# Mutational analysis of a nanobody designed against *Shewanella* nuclear transport factor 2

Target, nuclear transport factor 2 from *Shewanella*: MISEQFGLGVVSSYIEFLNTGNFEGIASLYSKNAIVEDPIGSDKIVGRTAIRDFYRQAVLGVHQVNQLGQVRVANNEIAFPFEVILANDPTLTISVIDTFKLNDEGEIDTMRAFWGPGNVTSL

Starting nanobody, numbered sequentially like the target: QVQLQESGGGLVQAGGSLRLSCAASGTDINIVDAGWYRQAPGKERELVASIYGNDNTNYADSVKGRFTISRDNAKNTVYLQMNSLKPEDTAVYYCAVVISVKLHFFSLHLYWGQGTQVTVSS

In silico complex, binder last:
Amino acid sequence: MISEQFGLGVVSSYIEFLNTGNFEGIASLYSKNAIVEDPIGSDKIVGRTAIRDFYRQAVLGVHQVNQLGQVRVANNEIAFPFEVILANDPTLTISVIDTFKLNDEGEIDTMRAFWGPGNVTSL
Amino acid sequence: QVQLQESGGGLVQAGGSLRLSCAASGTDINIVDAGWYRQAPGKERELVASIYGNDNTNYADSVKGRFTISRDNAKNTVYLQMNSLKPEDTAVYYCAVVISVKLHFFSLHLYWGQGTQVTVSS
Repeated sequence: MISEQFGLGVVSSYIEFLNTGNFEGIASLYSKNAIVEDPIGSDKIVGRTAIRDFYRQAVLGVHQVNQLGQVRVANNEIAFPFEVILANDPTLTISVIDTFKLNDEGEIDTMRAFWGPGNVTSL
Repeated sequence: QVQLQESGGGLVQAGGSLRLSCAASGTDINIVDAGWYRQAPGKERELVASIYGNDNTNYADSVKGRFTISRDNAKNTVYLQMNSLKPEDTAVYYCAVVISVKLHFFSLHLYWGQGTQVTVSS
């Protein structure tokens, strides 16, 4: 069973690594065979190596990530709302809910990012 | 390379209609959000109409009921139908589009058109 404090730490690390461009740190949060779906409906990204490459590109687009509300930790699953302010144009913001499923070692096995075109705040 | 081509502006008499078009071109692009802004001489650029990825629309109070924003995703084109035009609608109109390649957040960019003049005579 993953403690609430541990789950909060995973989210805190994830957000900090995004804000500092630390894609190696993000990849280290994931299990070897983890799966990322970001956004929901996109091709799944499988394995820590592919996930690292995904986040290497993703961090280039981040100006700032802000947590928007309380992190939910239930059993081995986490859900949290956040926004991404884009590096290329800080007037663009994406509102996202991420979910994590952790393994018994506290690594992320599954990440799903809930956002779509309707969650882009722009014009 | 993303390019925007605005068209449909011109001179029209009060009460007339115009349809502005903003066509985006580029490899494997998708329009996410779009809008039309206008700028009259000596004034700040203002949002006229917008259409979002969830198909919600928004209009400035001054154009509600007269202007309609729409889009054709197959053509990567956004339209502004302007009816019942008034002299105070005279401005340079700019399209603004948020575009992604394969709908990844790190590929989202806001692009502006060069502007097209709309002149409404009394």

All structures and binding effects were computed rather than measured, and these predictions may be mistaken.

## L103K and F106Y

The L103K/F106Y variant of the binder was predicted to have reduced affinity. In CDR3, Leu103 had rested on target Pro117, and Phe106 on the helix bearing Phe54, Gln57 and Ala58. Both mutations added polarity at largely nonpolar contacts, but the complex could not be modelled reliably and neither could be singled out. The starting design remained the running best.

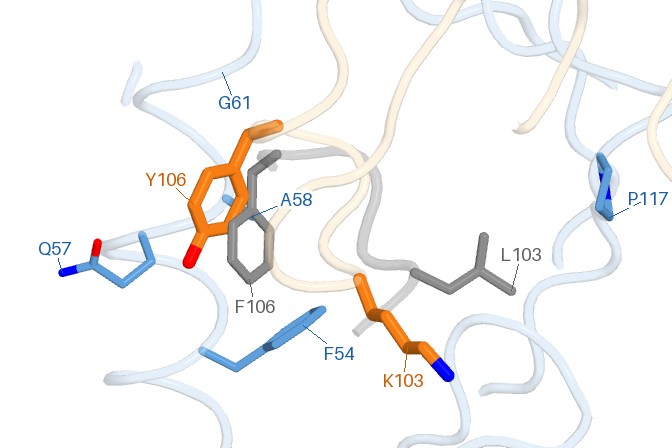
L103K and F106Y near target Phe54, Gln57, Ala58 and Pro117, with old side chains in gray, new ones in orange and target residues in blue. In every panel, a dashed line is a polar contact in that particular model; some don't hold up in repeat predictions, and the text doesn't count them.

## F106W

Predicted binding improved with F106W, which was carried forward. The tryptophan kept the contacts with target Phe54, Gln57 and Ala58 and added a backbone hydrogen bond to target Asn88, while binder His109 lost its hold on that residue. The broader ring probably covered the helix more fully.

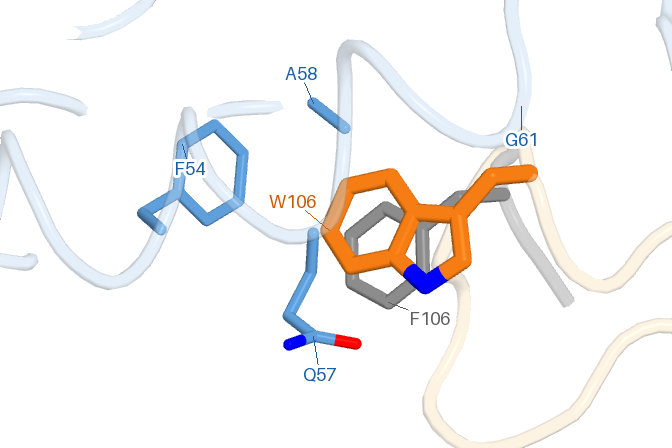
F106W beside target Phe54, Gln57, Ala58 and Gly61.

## L103I

Compared with the running best, L103I produced far looser predicted binding and was dropped. Leu103 had by now settled against target Pro39, whereas isoleucine gave no dependable binding mode. Since the two are equally large and hydrophobic, branching next to the backbone may have disturbed the loop.

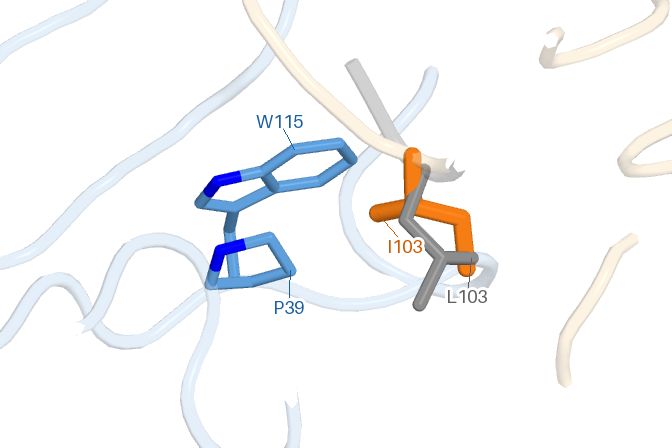
L103I near target Pro39 and Trp115.

## L103M and H104R

L103M with H104R enhanced predicted affinity, and both were kept. Met103 retained the contact with target Pro39 and also reached Trp115, Gly116 and Pro117. His104 had made no lasting contact, but Arg104 hydrogen-bonded to the backbone of target Asp38 and lay against Phe54. Long, flexible side chains seemed to suit this part of CDR3, although their separate contributions were unresolved.

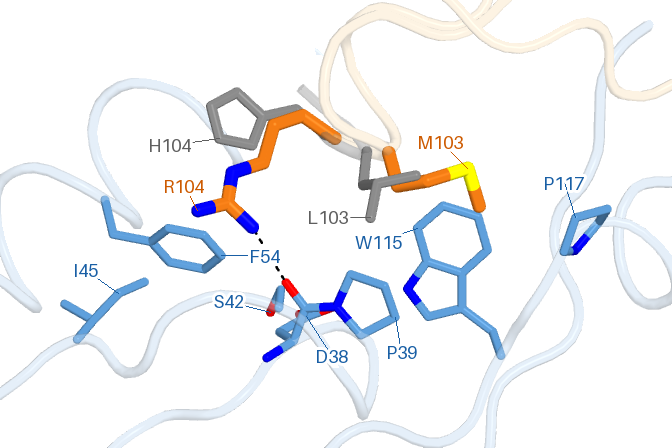
L103M and H104R among target Asp38, Pro39, Phe54, Trp115 and Pro117.

## G53A

Predicted binding held steady with G53A, and the running best was unchanged. In CDR2, Gly53 had only grazed target Pro117 and Gly118, while alanine sat against Pro117. Binder Tyr52 also gained a hydrogen bond to the backbone of target Leu123, and binder Val98 touched the same leucine. These added contacts brought no evident benefit.

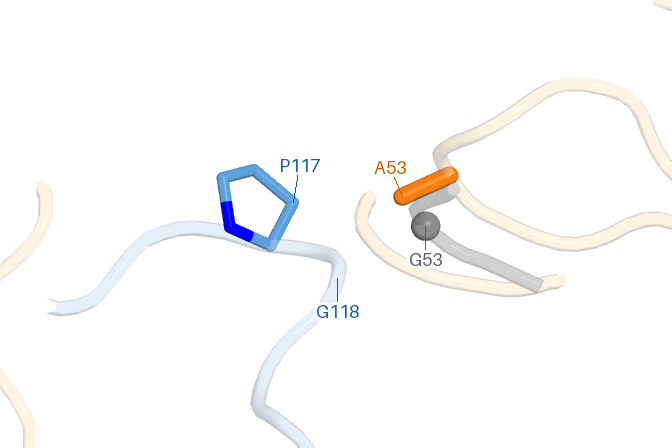
G53A beside target Pro117 and Gly118.

## R104Y

Relative to the running best, R104Y greatly loosened predicted binding and was discarded. Arginine had engaged the target's Asp38 backbone and Phe54, but no reliable complex emerged with tyrosine. A rigid ring presumably could not reproduce the reach and hydrogen bonding of the guanidinium-tipped chain.

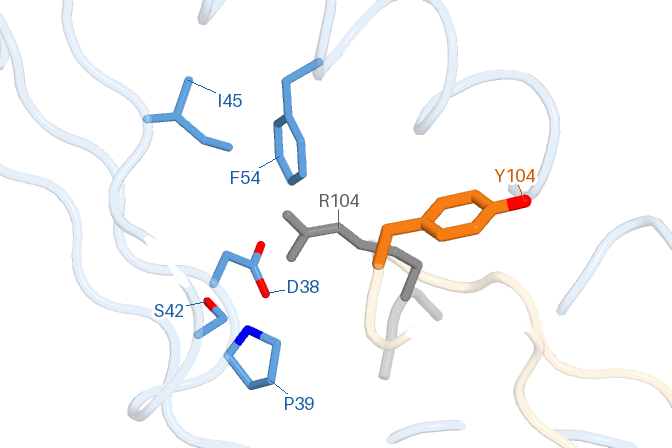
R104Y near target Asp38, Pro39 and Phe54.

## G35V, G53L, R104K and F105R

The variant combining G35V, G53L, R104K and F105R had sharply reduced predicted affinity and was not retained. Its placement on the target was uncertain. Binder Gly35 and Gly53, previously just brushing target Leu123 and Pro117/Gly118 respectively, gained bulk, and lysine shortened the side chain that had reached the target's Asp38 backbone. Binder Phe105 had occupied a pocket formed by Ala58, Gly61, Val62, Val84, Leu86, Ile94 and Trp115. Putting a charge among these nonpolar residues was a plausible cause, though not an isolated one.

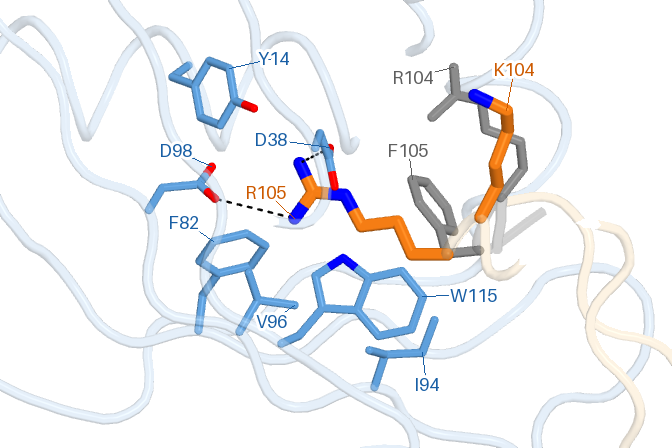
F105R and R104K near target Tyr14, Asp38, Phe82, Ile94, Asp98 and Trp115.

## N30I

Modelled binding improved with N30I, which joined the running best. Neither asparagine nor isoleucine at this CDR1 position touched the target consistently, so the contacts did not explain the gain.

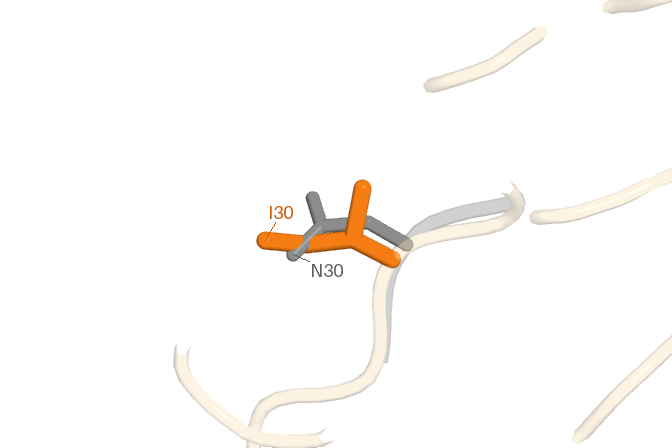
N30I, with no target residue close enough to be drawn.

## D33I and L110R

Against the running best, D33I with L110R produced tighter predicted binding, and both were adopted. In CDR1, Asp33 had hydrogen-bonded to target Ser122, whereas Ile33 lay along Val120 and Thr121 of the same strand. In CDR3, Arg110 exchanged the leucine's contact with target Leu123 for a salt bridge to Asp89 and a hydrogen bond to Ser122. The serine thus kept a polar partner while new nonpolar and ionic contacts formed, which may together explain the gain.

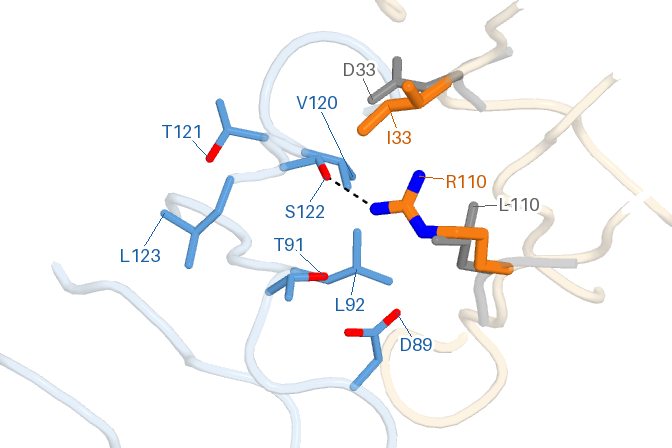
D33I and L110R near target Asp89, Val120, Thr121, Ser122 and Leu123.

## V32L, Y52D, L108I and H109S

The combination of V32L, Y52D, L108I and H109S was predicted to enhance affinity and became the running best. Leu32 preserved the valine's contacts with target Pro117 and Val120. Ile108 stayed against target Leu86 and Ile94, traded Val120 for Trp115 and formed a backbone hydrogen bond to Asn88. Ser109 gave up the bond to Asn88 that His109 had regained, and binder position 52 was disengaged before and after. A better hydrophobic fit was possible, but no single mutation could be credited.

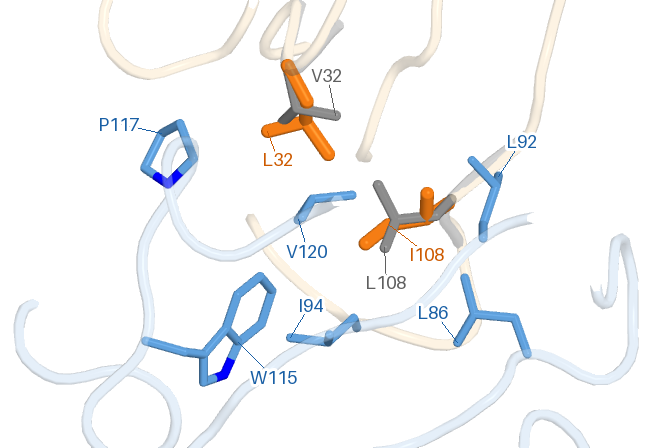
L108I and V32L among target Leu86, Ile94, Trp115, Pro117 and Val120.

## N56D

Predicted binding was essentially unchanged by N56D, which was not carried forward. This CDR2 position had no persistent target contact with either residue, consistent with its tolerance of a negative charge.

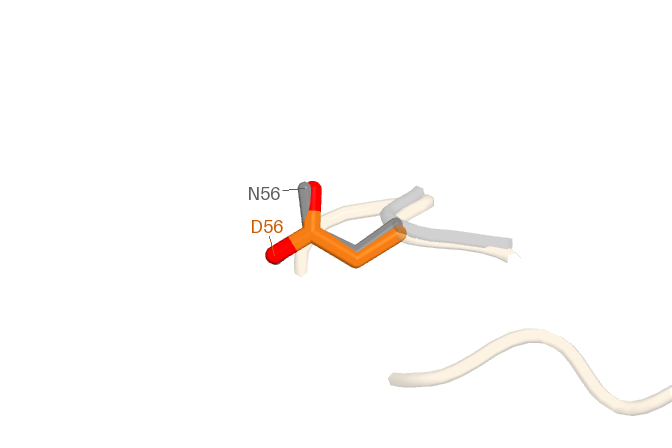
N56D, with no target residue within drawing range.

## G53L and N54R

G53L with N54R produced much looser predicted binding than the running best and was set aside. Leu53 pressed against target Pro117, while Arg54 lost the asparagine's faint contact with Gly118. Target Val120 also passed from binder Ile33 to Ile108. As alanine had been tolerated at position 53, the bulkier leucine may have shifted the binder, although the arginine could also have been responsible.

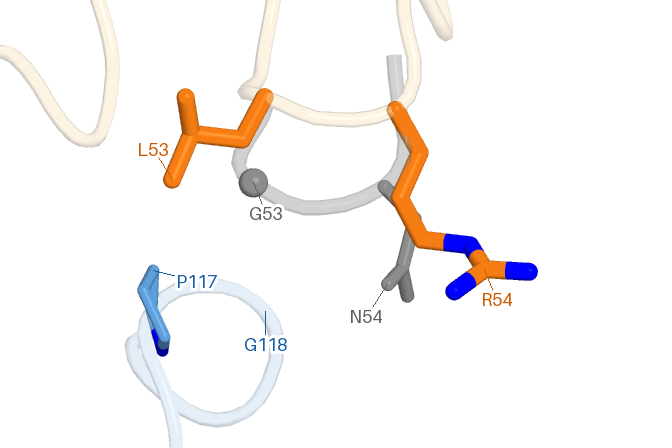
G53L and N54R beside target Pro117 and Gly118.

## L32K, I33L, N54V and R104W

The variant carrying L32K, I33L, N54V and R104W reduced predicted affinity and was rejected. Lys32 left target Pro117 and only skimmed Trp115 and Val120, and Leu33 kept Thr121 but lost Val120. Val54 reached target Pro117, but Trp104 made neither of the arginine's contacts. Binder Met103 also moved from target Trp115, Gly116 and Pro117 toward Ser42. The decline probably reflected these combined losses in CDR1 and CDR3.

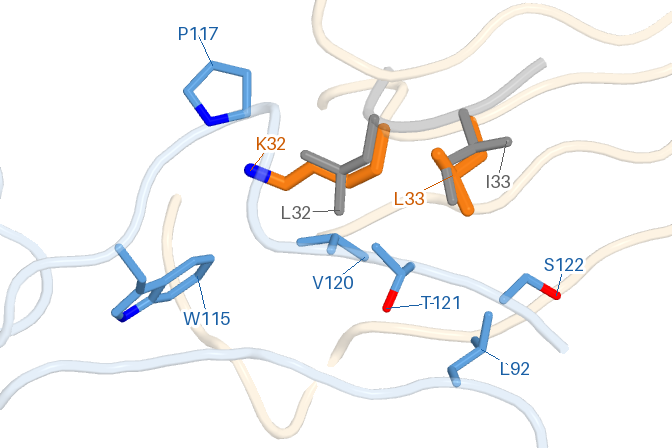
I33L and L32K near target Trp115, Pro117, Val120 and Thr121.

## V101T

Computed binding stayed level with V101T, so the running best stood. Neither side chain at this CDR3 position engaged the target stably, and replacing a methyl with a hydroxyl apparently mattered little.

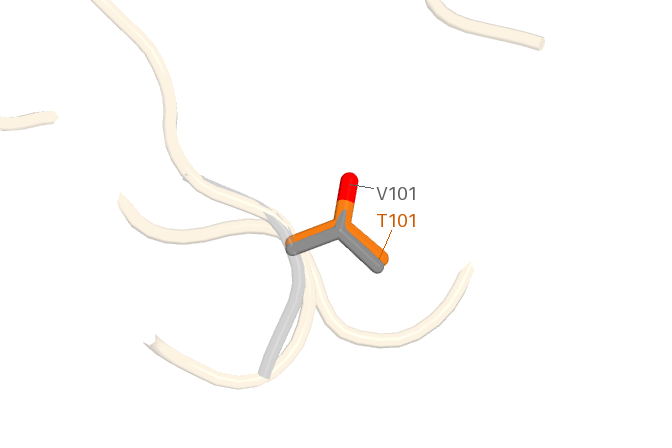
V101T, with no target residue near enough to appear.

## I33F and W106L

Compared with the running best, I33F with W106L gave far weaker predicted binding, and neither was kept. Phe33 met target Ser122 instead of Val120 and Thr121. Leu106 retained only target Gln57, losing Phe54, Ala58 and the backbone bond to Asn88. Binder Met103 also left target Pro39, and Arg104 released Asp38 and Phe54. The tryptophan may therefore have braced the neighboring loop residues, although I33F confounded that inference.

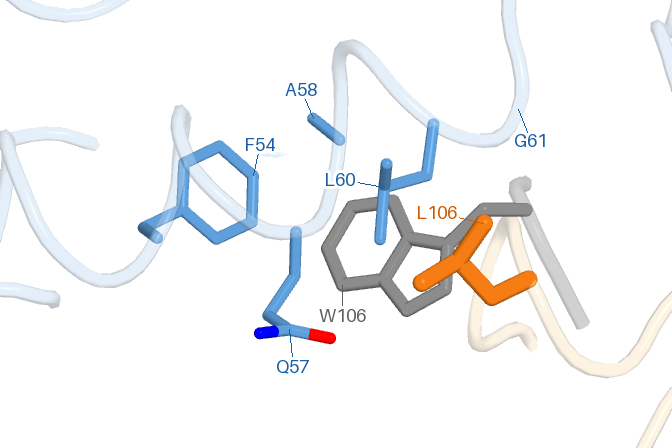
W106L beside target Phe54, Gln57, Ala58, Leu60 and Gly61.

## R104T and W106R

R104T with W106R was predicted to reduce affinity and left the running best in place. The short Thr104 lost target Asp38 and Phe54 and only brushed Trp115. Arg106 hydrogen-bonded to target Gln57, lay against it and Leu60, and kept the backbone bond to Asn88, but no longer covered Phe54 or Ala58. Binder Phe105 also lost target Ala58, while Ile33 gained Ser122. The new contacts apparently did not compensate for the nonpolar surface left uncovered.

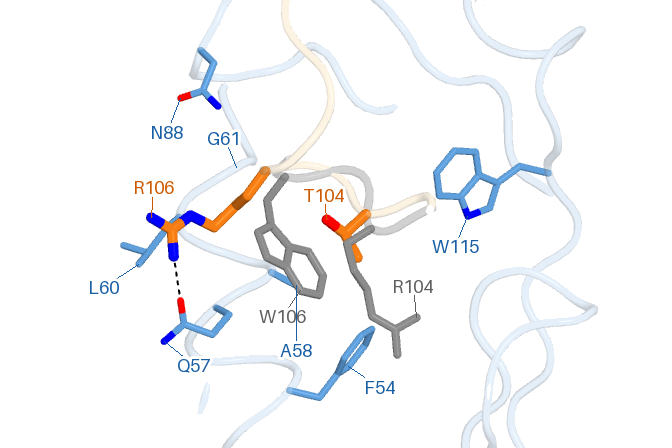
R104T and W106R near target Phe54, Gln57, Ala58, Leu60, Asn88 and Trp115.

## The resulting design and the target's preferences

The best design overall carried N30I, V32L, D33I, Y52D, L103M, H104R, F106W, L108I, H109S and L110R. Its interface was modelled with confidence, and its predicted binding far exceeded that of the starting nanobody.

Final sequence: QVQLQESGGGLVQAGGSLRLSCAASGTDIIILIAGWYRQAPGKERELVASIDGNDNTNYADSVKGRFTISRDNAKNTVYLQMNSLKPEDTAVYYCAVVISVKMRFWSISRYWGQGTQVTVSS

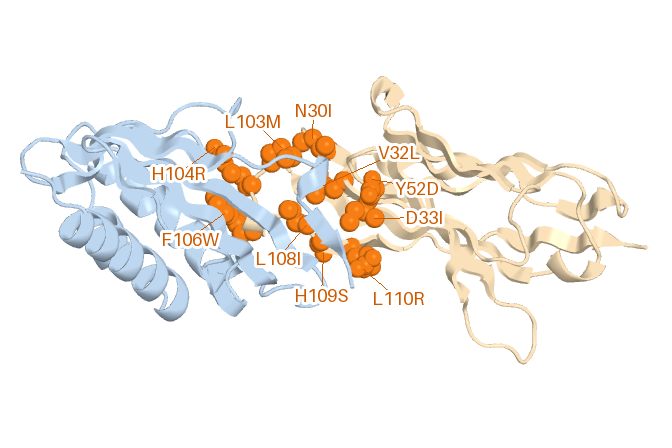
The final complex, with the target in pale blue, the binder in pale orange and side chains that differ from the start as orange spheres.

The predictions favored an interface carried mainly by CDR3. Binder Phe105 filled the nonpolar pocket, with Ile108 beside it on target Leu86, Ile94 and Trp115, and Val98 on target Leu92. Position 106 did best with a large aromatic ring over the target's Phe54–Ala58 helix, and position 103 with a flexible methionine between target Pro39 and Pro117. Arginine suited position 104, facing the target's Asp38 backbone, and position 110, where it engaged target Asp89, Thr91 and Ser122. In CDR1, aliphatic side chains at 32 and 33 covered target Pro117, Val120 and Thr121, while Ile30 helped without lasting contact.

The predictions argued most clearly against isoleucine at binder position 103 and tyrosine at 104. With less certainty, because these mutations came in combinations, they also disfavored other replacements of Arg104, positive charges at 32, 103, 105 or 106, leucine at 106, an aromatic ring at 33 and bulk at 53.